# Design review: a minibinder against SynChlorMet cassette protein ScmD

Target, SynChlorMet cassette protein ScmD (possibly one domain of it): MIKSEDKPVRNEMLVLREEFDDWAILFDPDTGEGFGLNPVSVFVWKHLDGQNTMTEITKKVLAHFDETPENAHDEINEFVENLLKKGYAGYET

Starting binder: SKEGQREVLEVIRQFVELMENAVGKLELTEEEEELLEALYNELITLLDELEAAINAGDDDAVLEIIDEIFEGKDAYKDAIYAARDEEAARENNQ

Co-folded model of the target and the binder:
Amino acid sequence: MIKSEDKPVRNEMLVLREEFDDWAILFDPDTGEGFGLNPVSVFVWKHLDGQNTMTEITKKVLAHFDETPENAHDEINEFVENLLKKGYAGYET
Amino acid sequence: SKEGQREVLEVIRQFVELMENAVGKLELTEEEEELLEALYNELITLLDELEAAINAGDDDAVLEIIDEIFEGKDAYKDAIYAARDEEAARENNQ
């Protein structure tokens, strides 16, 4: 389970293709697997650099986007937890 | 896995639909309309081929078709932006 102090790191082998209206596709060029990212998820993905805690990422989302849902923190955590389960992100060692 | 490949297929379908909706808001010249329709139809054909390749478990075909789709999506997106910019420049019937 991801914690507020964790600093996740995106797997650099995955390709982020930014598409129409700030949406993106994140995919594995070796398997053709992946999924879509909405604008908030793209922003989060770009901050998975091992230098930002989950708390800092959430604060940056709230500062960058004018309107976010009250459950944004939980949604961001669920997104990153899903990335960790898929091996699309990990922890700084 | 086929499940992860199908996720990519469905997301691309959604993006192609978004682009087609954006085209519907433009007043196009005859030439622009023909170009955008051809690009859209090519993408639909490639998406159908991608689905077939996924169903067949042909991973090499899946990767090849995805590359073709990305090229086609970029061309479609560029043509939409070009048409939008030219509409603004050519608008003399308001």
């Amino acid at each position: 389970m991801i914690k507020s102090e964790d600093k996740p790191v995106r797997n650099e082998m995955l390709v982020l293709r930014e598409e129409f209206d700030d949406w993106a596709i994140l995919f594995d060029p070796d398997t053709g697997e992946g999924f879509g990212l909405n604008p908030v998820s793209v922003f989060v993905w770009k901050h998975l650099d091992g230098q930002n805690t989950m708390t800092e990422i959430t604060k940056k989302v709230l500062a960058h986007f004018d309107e976010t849902p009250e459950n944004a923190h939980d949604e961001i955590n669920e997104f990153v937890e899903n990335l960790l389960k898929k091996g699309y992100a990990g922890y700084e060692t | 896995s086929k499940e992860g490949q199908r996720e990519v297929l469905e997301v691309i379908r959604q993006f192609v639909e978004l682009m087609e909706n954006a085209v519907g808001k433009l007043e196009l010249t005859e030439e622009e309309e023909e170009l955008l329709e051809a690009l859209y139809n090519e993408l639909i054909t490639l998406l159908d081929e991608l689905e077939a390749a996924i169903n067949a478990g042909d991973d090499d075909a899946v990767l090849e078709i995805i590359d073709e789709i990305f090229e086609g999506k970029d061309a479609y997106k560029d043509a939409i932006y070009a048409a939008r910019d030219e509409e603004a420049a050519r608008e003399n019937n308001q």

All structures and binding outcomes here are computational estimates, and none has been measured.

## Helices 1 and 3 along the target's Arg17–Ile25 strands

The first variant is p.Phe15Lys+p.Ala22Glu, in binder helix 1. Phe15 rests against target Glu19, Trp23, Ala24 and Ile25, and Ala22 against target Phe20. In this mutant, predicted binding is diminished. No reliable pose emerges, though two new charges may suit this largely nonpolar patch poorly.

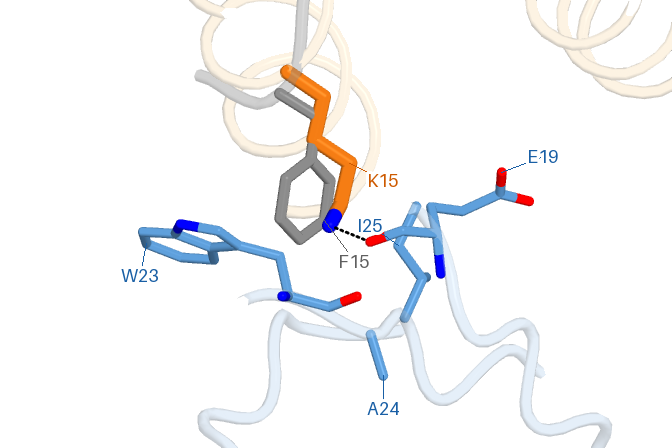
Mutation p.Phe15Lys, with the old side chain gray, the new one orange, and target Glu19, Trp23, Ala24 and Ile25 blue. Dashes in these pictures mark polar contacts in a single prediction; the discussion ignores those that don't recur across predictions.

In p.Lys25Glu+p.Lys73Leu, binder Lys25 has no stable partner, while Lys73 in helix 3 forms a salt bridge with target Glu19 close to target Arg17. As a result of the pair, predicted affinity is gained, and both carry forward. Leu73 only grazes those residues, binder Lys77 takes over the bridge, also near Arg17, and Glu25 stays unengaged. Less crowding of positive charge may help, but neither mutation is isolated.

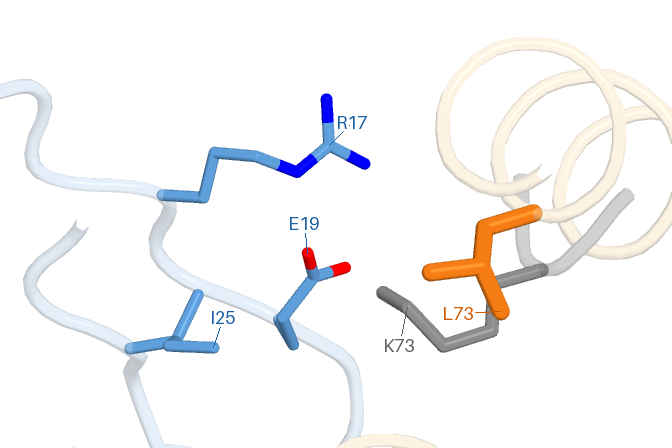
Mutation p.Lys73Leu beside target Arg17, Glu19 and Ile25.

Variant p.Asp74Phe+p.Tyr81Trp replaces an aspartate paired with target Arg17 and a tyrosine lying on target Phe20. The computed verdict is a binder greatly impaired relative to the best design so far. It cannot be placed confidently, so the lost charge pair is only a suspect.

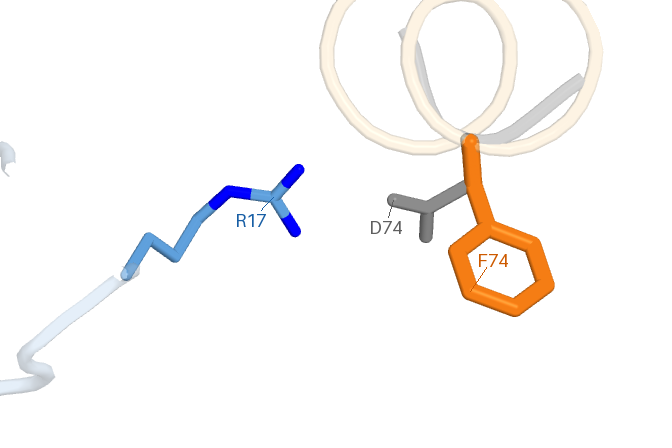
Mutation p.Asp74Phe, overlaid on the earlier design's pose, with target Arg17.

## Around target Thr31–Gly34 and the neighbouring strands

Variant p.Gly4Gln+p.Leu63Phe alters Gly4, which shares a backbone hydrogen bond with target Gly34, and Leu63, which meets target Asp30 and Thr31. Modelled binding is greatly diminished. Gln4 touches target Glu33 without that bond, and Phe63 lies on target Thr31 and Gly32. Added bulk may prevent a close backbone approach.

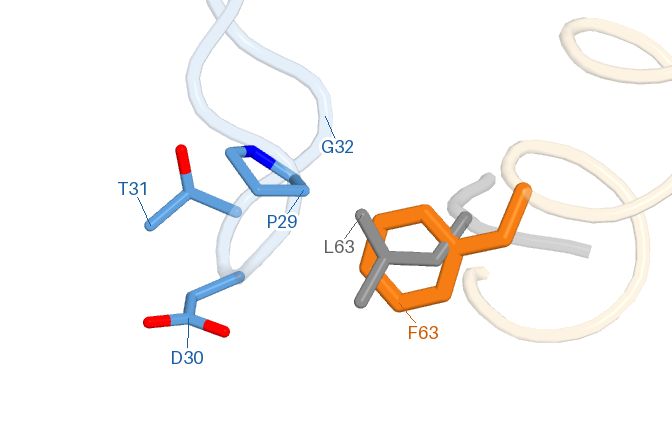
Mutation p.Leu63Phe beside target Pro29, Asp30, Thr31 and Gly32.

In p.Ser1Arg+p.Gly4Arg, the same glycine changes along with Ser1, whose backbone hydrogen-bonds to target Glu33. As a result, predicted affinity falls. Both arginines form salt bridges with Glu33, but these may not repay the lost backbone bonds.

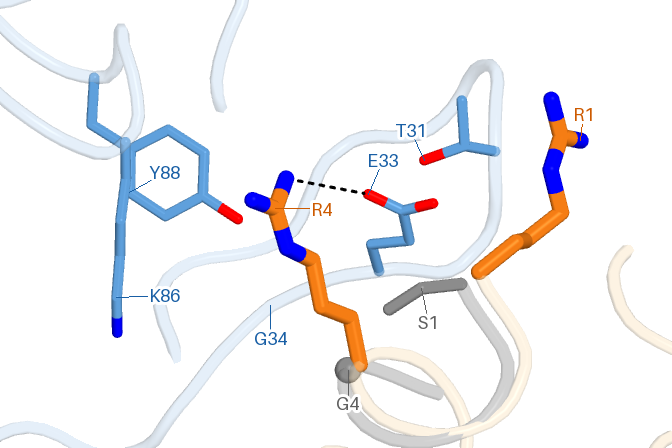
Mutations p.Ser1Arg+p.Gly4Arg with target Thr31, Glu33, Gly34, Lys86 and Tyr88.

Variant p.Phe15Glu+p.Arg84Phe removes the ring lying across the target strands and an arginine that skims target Phe20. The predicted verdict is a roughly equivalent binder, which is not kept. Glu15 retains only target Glu19, and Phe84 finds no lasting partner. The contacts do not explain this tolerance.

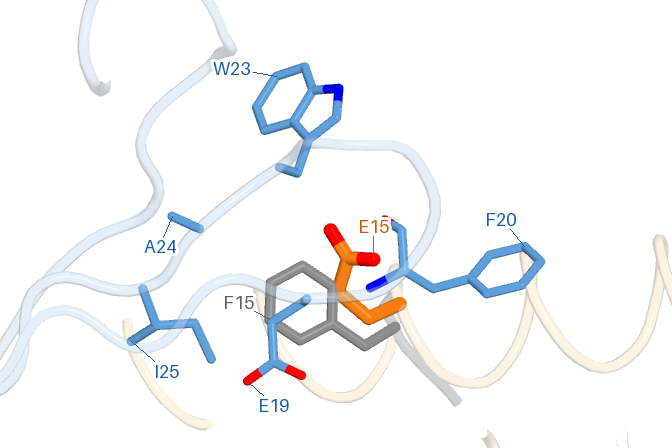
Mutation p.Phe15Glu among target Glu19, Phe20, Trp23, Ala24 and Ile25.

Variant p.Gly4Ala+p.Leu63Lys again changes the glycine bonded to target Gly34 and the leucine on target Asp30 and Thr31. Computed binding is diminished. Ala4 touches target Glu33 and loses the bond, while Lys63 merely brushes the target loop. Even a methyl group may crowd position 4, although Lys63 could share the blame.

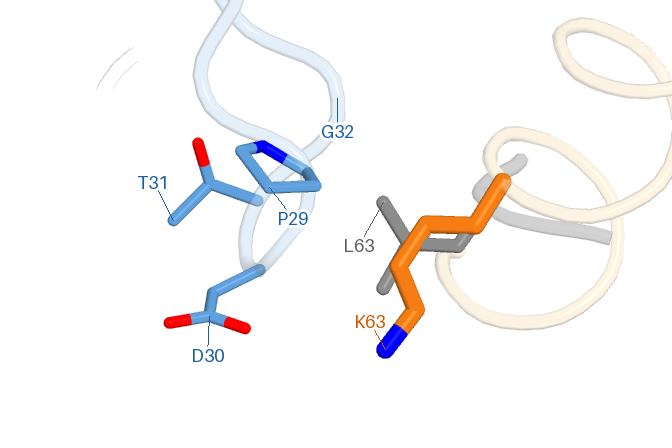
Mutation p.Leu63Lys near target Pro29, Asp30, Thr31 and Gly32.

## The surface around target Phe27

In p.Val8Trp+p.Leu63Thr, that leucine changes with Val8, which sits on target Ile25, Glu33 and Gly34. Much predicted affinity is lost as a result. Trp8 reaches target Phe27 and bonds to the target Gly32 backbone, but Thr63 disengages, binder Gln5 loses its bond to target Thr31, and binder Ile66 leaves Phe27. The large indole may displace its neighbours.

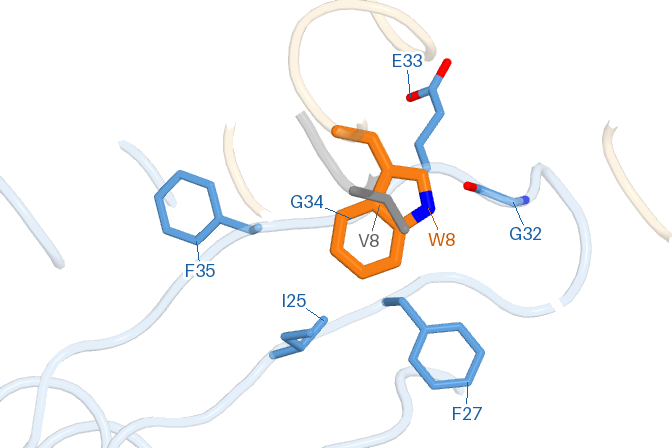
Mutation p.Val8Trp with target Ile25, Phe27 and Gly32 through Phe35.

Variant p.Glu7Ala+p.Ile66Trp replaces Glu7, against target Phe35, and Ile66, against target Phe27 and Gly32. The modelled verdict is an impaired binder. Ala7 scarcely reaches target Gly34 and Trp66 keeps only Phe27, so poorer packing at either site could be responsible.

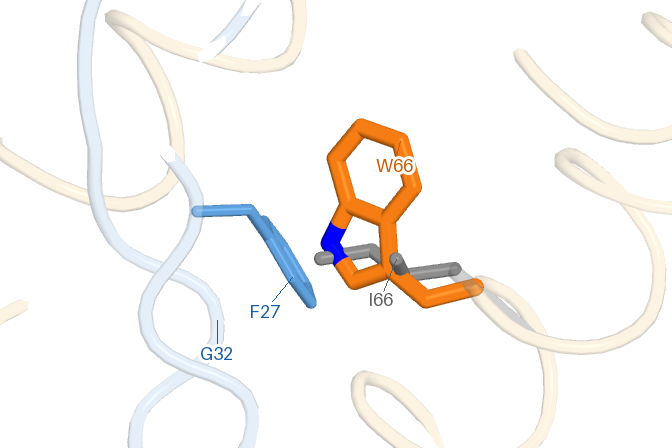
Mutation p.Ile66Trp beside target Phe27 and Gly32.

Variant p.Val8Phe changes only the valine over target Ile25, Glu33 and Gly34. Predicted binding is enhanced, making this the best design so far. Phe8 keeps those partners and adds target Phe27, while binder Phe70 gains a backbone hydrogen bond to target Arg17. A phenyl ring probably fills space that valine leaves open, without tryptophan's bulk.

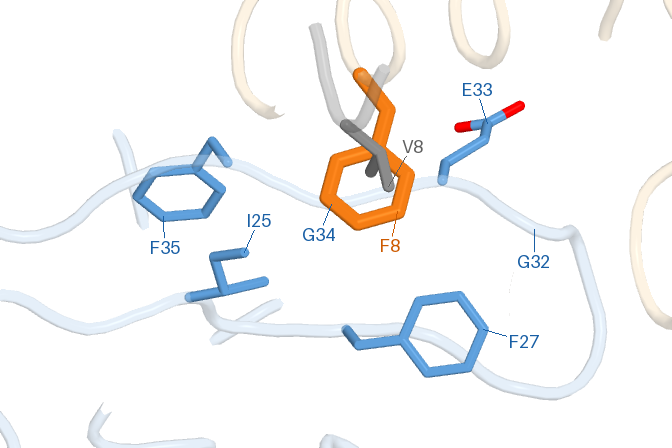
Mutation p.Val8Phe with target Ile25, Phe27 and Gly32 through Phe35.

Variant p.Phe70Leu shrinks a side chain resting on target Arg17 and Phe27. As a result, expected affinity drops. Leu70 keeps both partners and the backbone bond, but binder Ile66 leaves Phe27, and binder Lys77 trades its bonds to the target backbone for a salt bridge. The ring may support the surrounding packing.

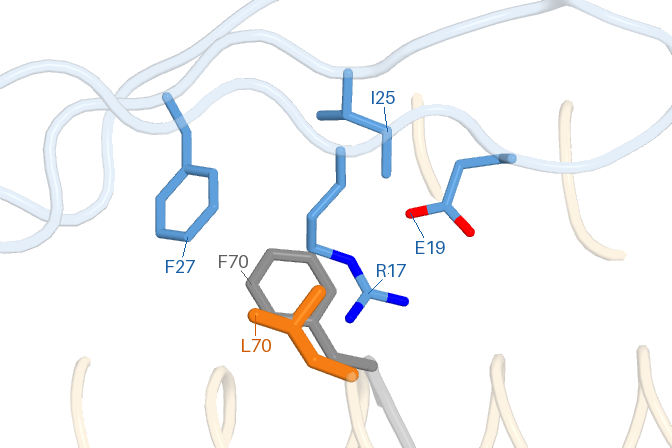
Mutation p.Phe70Leu among target Arg17, Glu19, Ile25 and Phe27.

## The flanks at target Thr31 and Phe20

In p.Gln5His+p.Lys77Arg, Gln5 starts out bonded to the target Thr31 backbone, while Lys77 bonds to the backbone of target Glu18 and Glu19 and leans on Glu19 and Phe20. The computed verdict is an improved binder, and both mutations are kept. His5 preserves its bond and adds target Gly32, while Arg77 retains only Phe20. The added packing may help, but the credit cannot be divided.

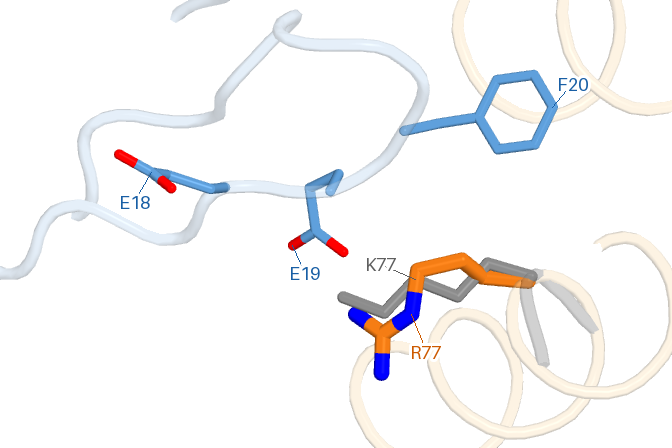
Mutation p.Lys77Arg beside target Glu18, Glu19 and Phe20.

Variant p.His5Phe replaces the histidine at target Thr31 and Gly32. Predicted binding is approximately preserved, and His5 stays. Phe5 gives up the hydrogen bond and lies on target Gly32 and Glu33, suggesting that packing can offset the polar contact.

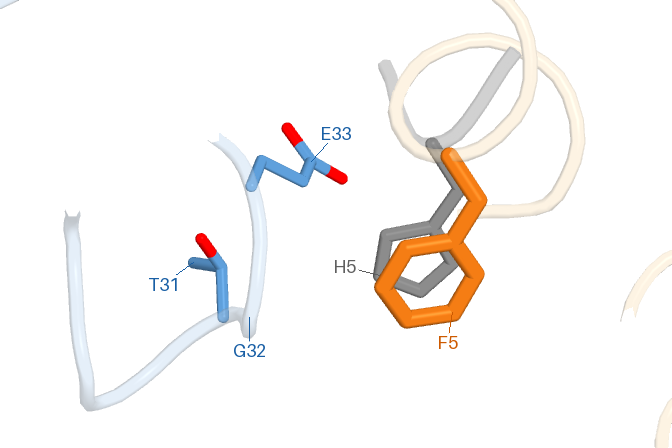
Mutation p.His5Phe beside target Thr31, Gly32 and Glu33.

Variant p.Leu18Met alters a helix 1 leucine touching target Phe20 and Trp23. As a result, modelled affinity is gained, and Met18 carries forward. Its partners are unchanged, so the contacts offer no explanation, though a flexible thioether may fit the aromatic rings more closely.

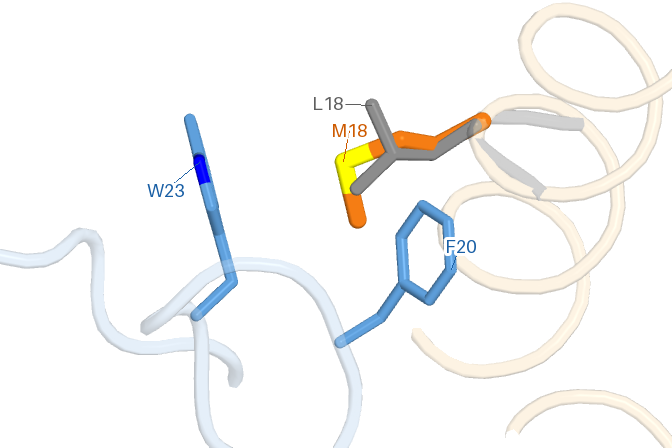
Mutation p.Leu18Met with target Phe20 and Trp23.

## The strand face from target Glu19 to Phe27

Variant p.Phe15Tyr+p.Arg77Lys changes Phe15, now against target Glu19, Trp23, Ala24, Ile25 and Gly36, and Arg77, against target Phe20. The predicted verdict is a severely impaired binder. Tyr15 keeps only Glu19 and Trp23, and Lys77 leaves Phe20 for a salt bridge with Glu19. The hydroxyl may unseat the ring, though either mutation could be costly.

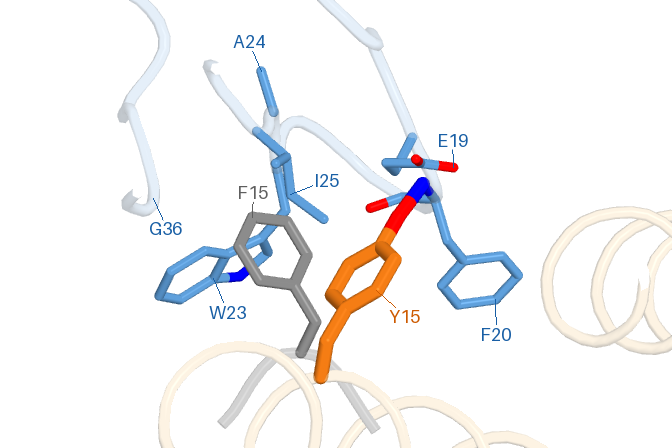
Mutation p.Phe15Tyr among target Glu19, Trp23, Ala24, Ile25 and Gly36.

Variant p.Ile66Leu moves the branch point of a side chain on target Phe27 and Gly32. Computed binding is essentially preserved, and Ile66 remains. Leu66 meets the same residues, so either aliphatic shape appears to fit.

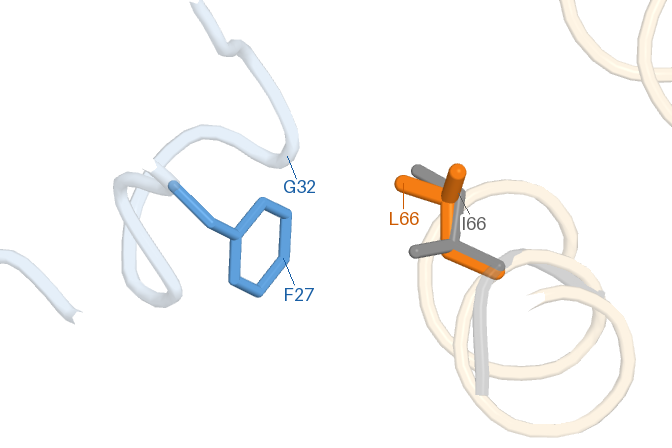
Mutation p.Ile66Leu beside target Phe27 and Gly32.

Variant p.Arg77His shortens the residue lying along target Phe20. As a result, predicted affinity falls steeply. His77 touches and hydrogen-bonds to target Glu19 instead, and binder Phe70 loses its bond to target Arg17. Histidine probably lacks the reach to cover Phe20.

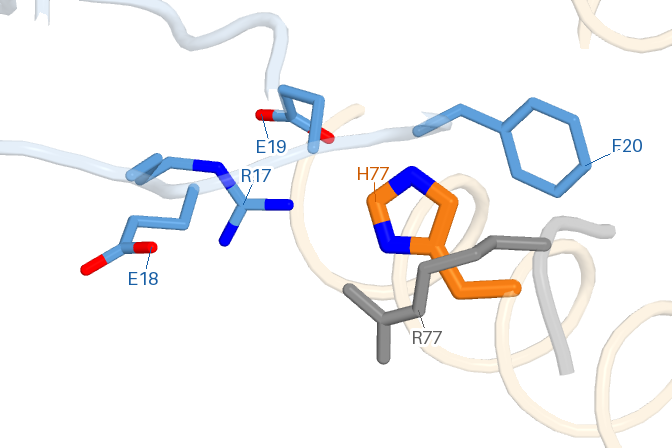
Mutation p.Arg77His with target Arg17, Glu18, Glu19 and Phe20.

Variant p.Phe15Leu replaces the ring spanning target Glu19, Trp23, Ala24, Ile25 and Gly36. The modelled verdict is an impaired binder. Leu15 reaches only Glu19 and Ile25, and binder Arg77 leaves target Phe20. Hydrophobicity alone apparently does not reproduce the ring's fit.

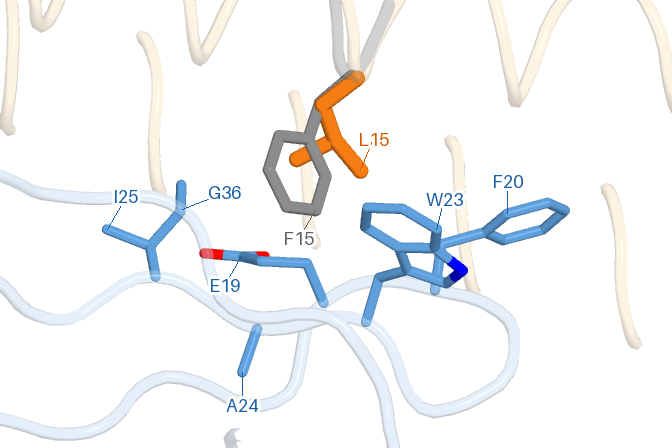
Mutation p.Phe15Leu among target Glu19, Trp23, Ala24, Ile25 and Gly36.

Variant p.Phe15Gln puts an amide in place of the same ring. Expected binding is greatly diminished. Gln15 touches only target Ile25, and binder Met18 and Arg77 both lose target Phe20. Disrupted packing seems a likelier cause than polarity alone, since glutamate is tolerated here in an earlier paired variant.

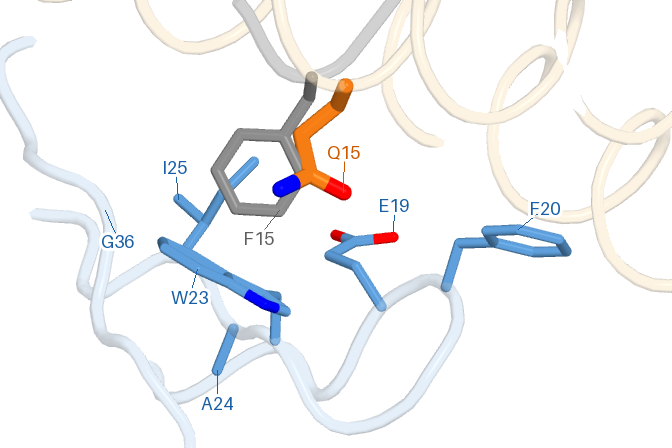
Mutation p.Phe15Gln among target Glu19, Phe20, Trp23, Ala24 and Ile25.

## The whole interface

The best design overall carries p.Gln5His+p.Val8Phe+p.Leu18Met+p.Lys25Glu+p.Lys73Leu+p.Lys77Arg. It is predicted to bind far better than the start, with a confidently modelled interface.

Final binder: SKEGHREFLEVIRQFVEMMENAVGELELTEEEEELLEALYNELITLLDELEAAINAGDDDAVLEIIDEIFEGLDAYRDAIYAARDEEAARENNQ

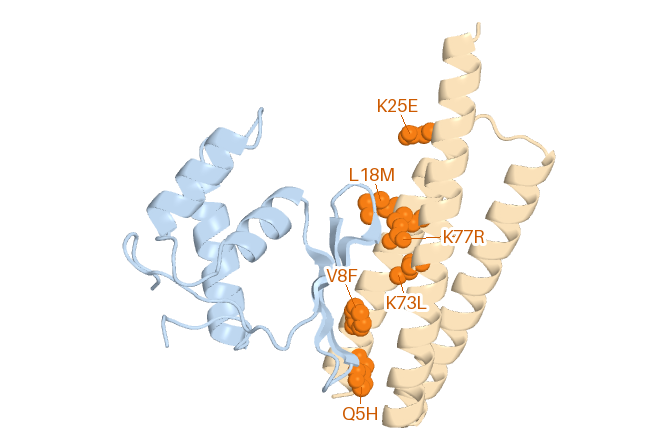
The final complex, with the target pale blue, the binder pale orange and side chains that differ from the start as orange spheres.

The predictions favor closely fitted, mostly nonpolar packing across the target's strands. On binder helix 1, that means phenylalanine at 8 over target Ile25 and Phe27, phenylalanine at 15 across target Trp23 to Ile25, and methionine at 18 against target Phe20 and Trp23. Position 5 accepts histidine or phenylalanine.

On binder helix 3, they favor isoleucine or leucine at 66 and phenylalanine at 70 around target Phe27, with arginine at 77 on target Phe20. Support for binder Gly4, Leu63, Leu73, Asp74 and Tyr81 is less direct, because they change only in pairs.

The predictions argue against leucine or glutamine at 15, leucine at 70 and histidine at 77. More tentatively, they discourage a side chain at 4, tyrosine at 15 and tryptophan at 8 or 66. New salt bridges are no assurance of better predicted binding when they cost backbone hydrogen bonds or aromatic packing.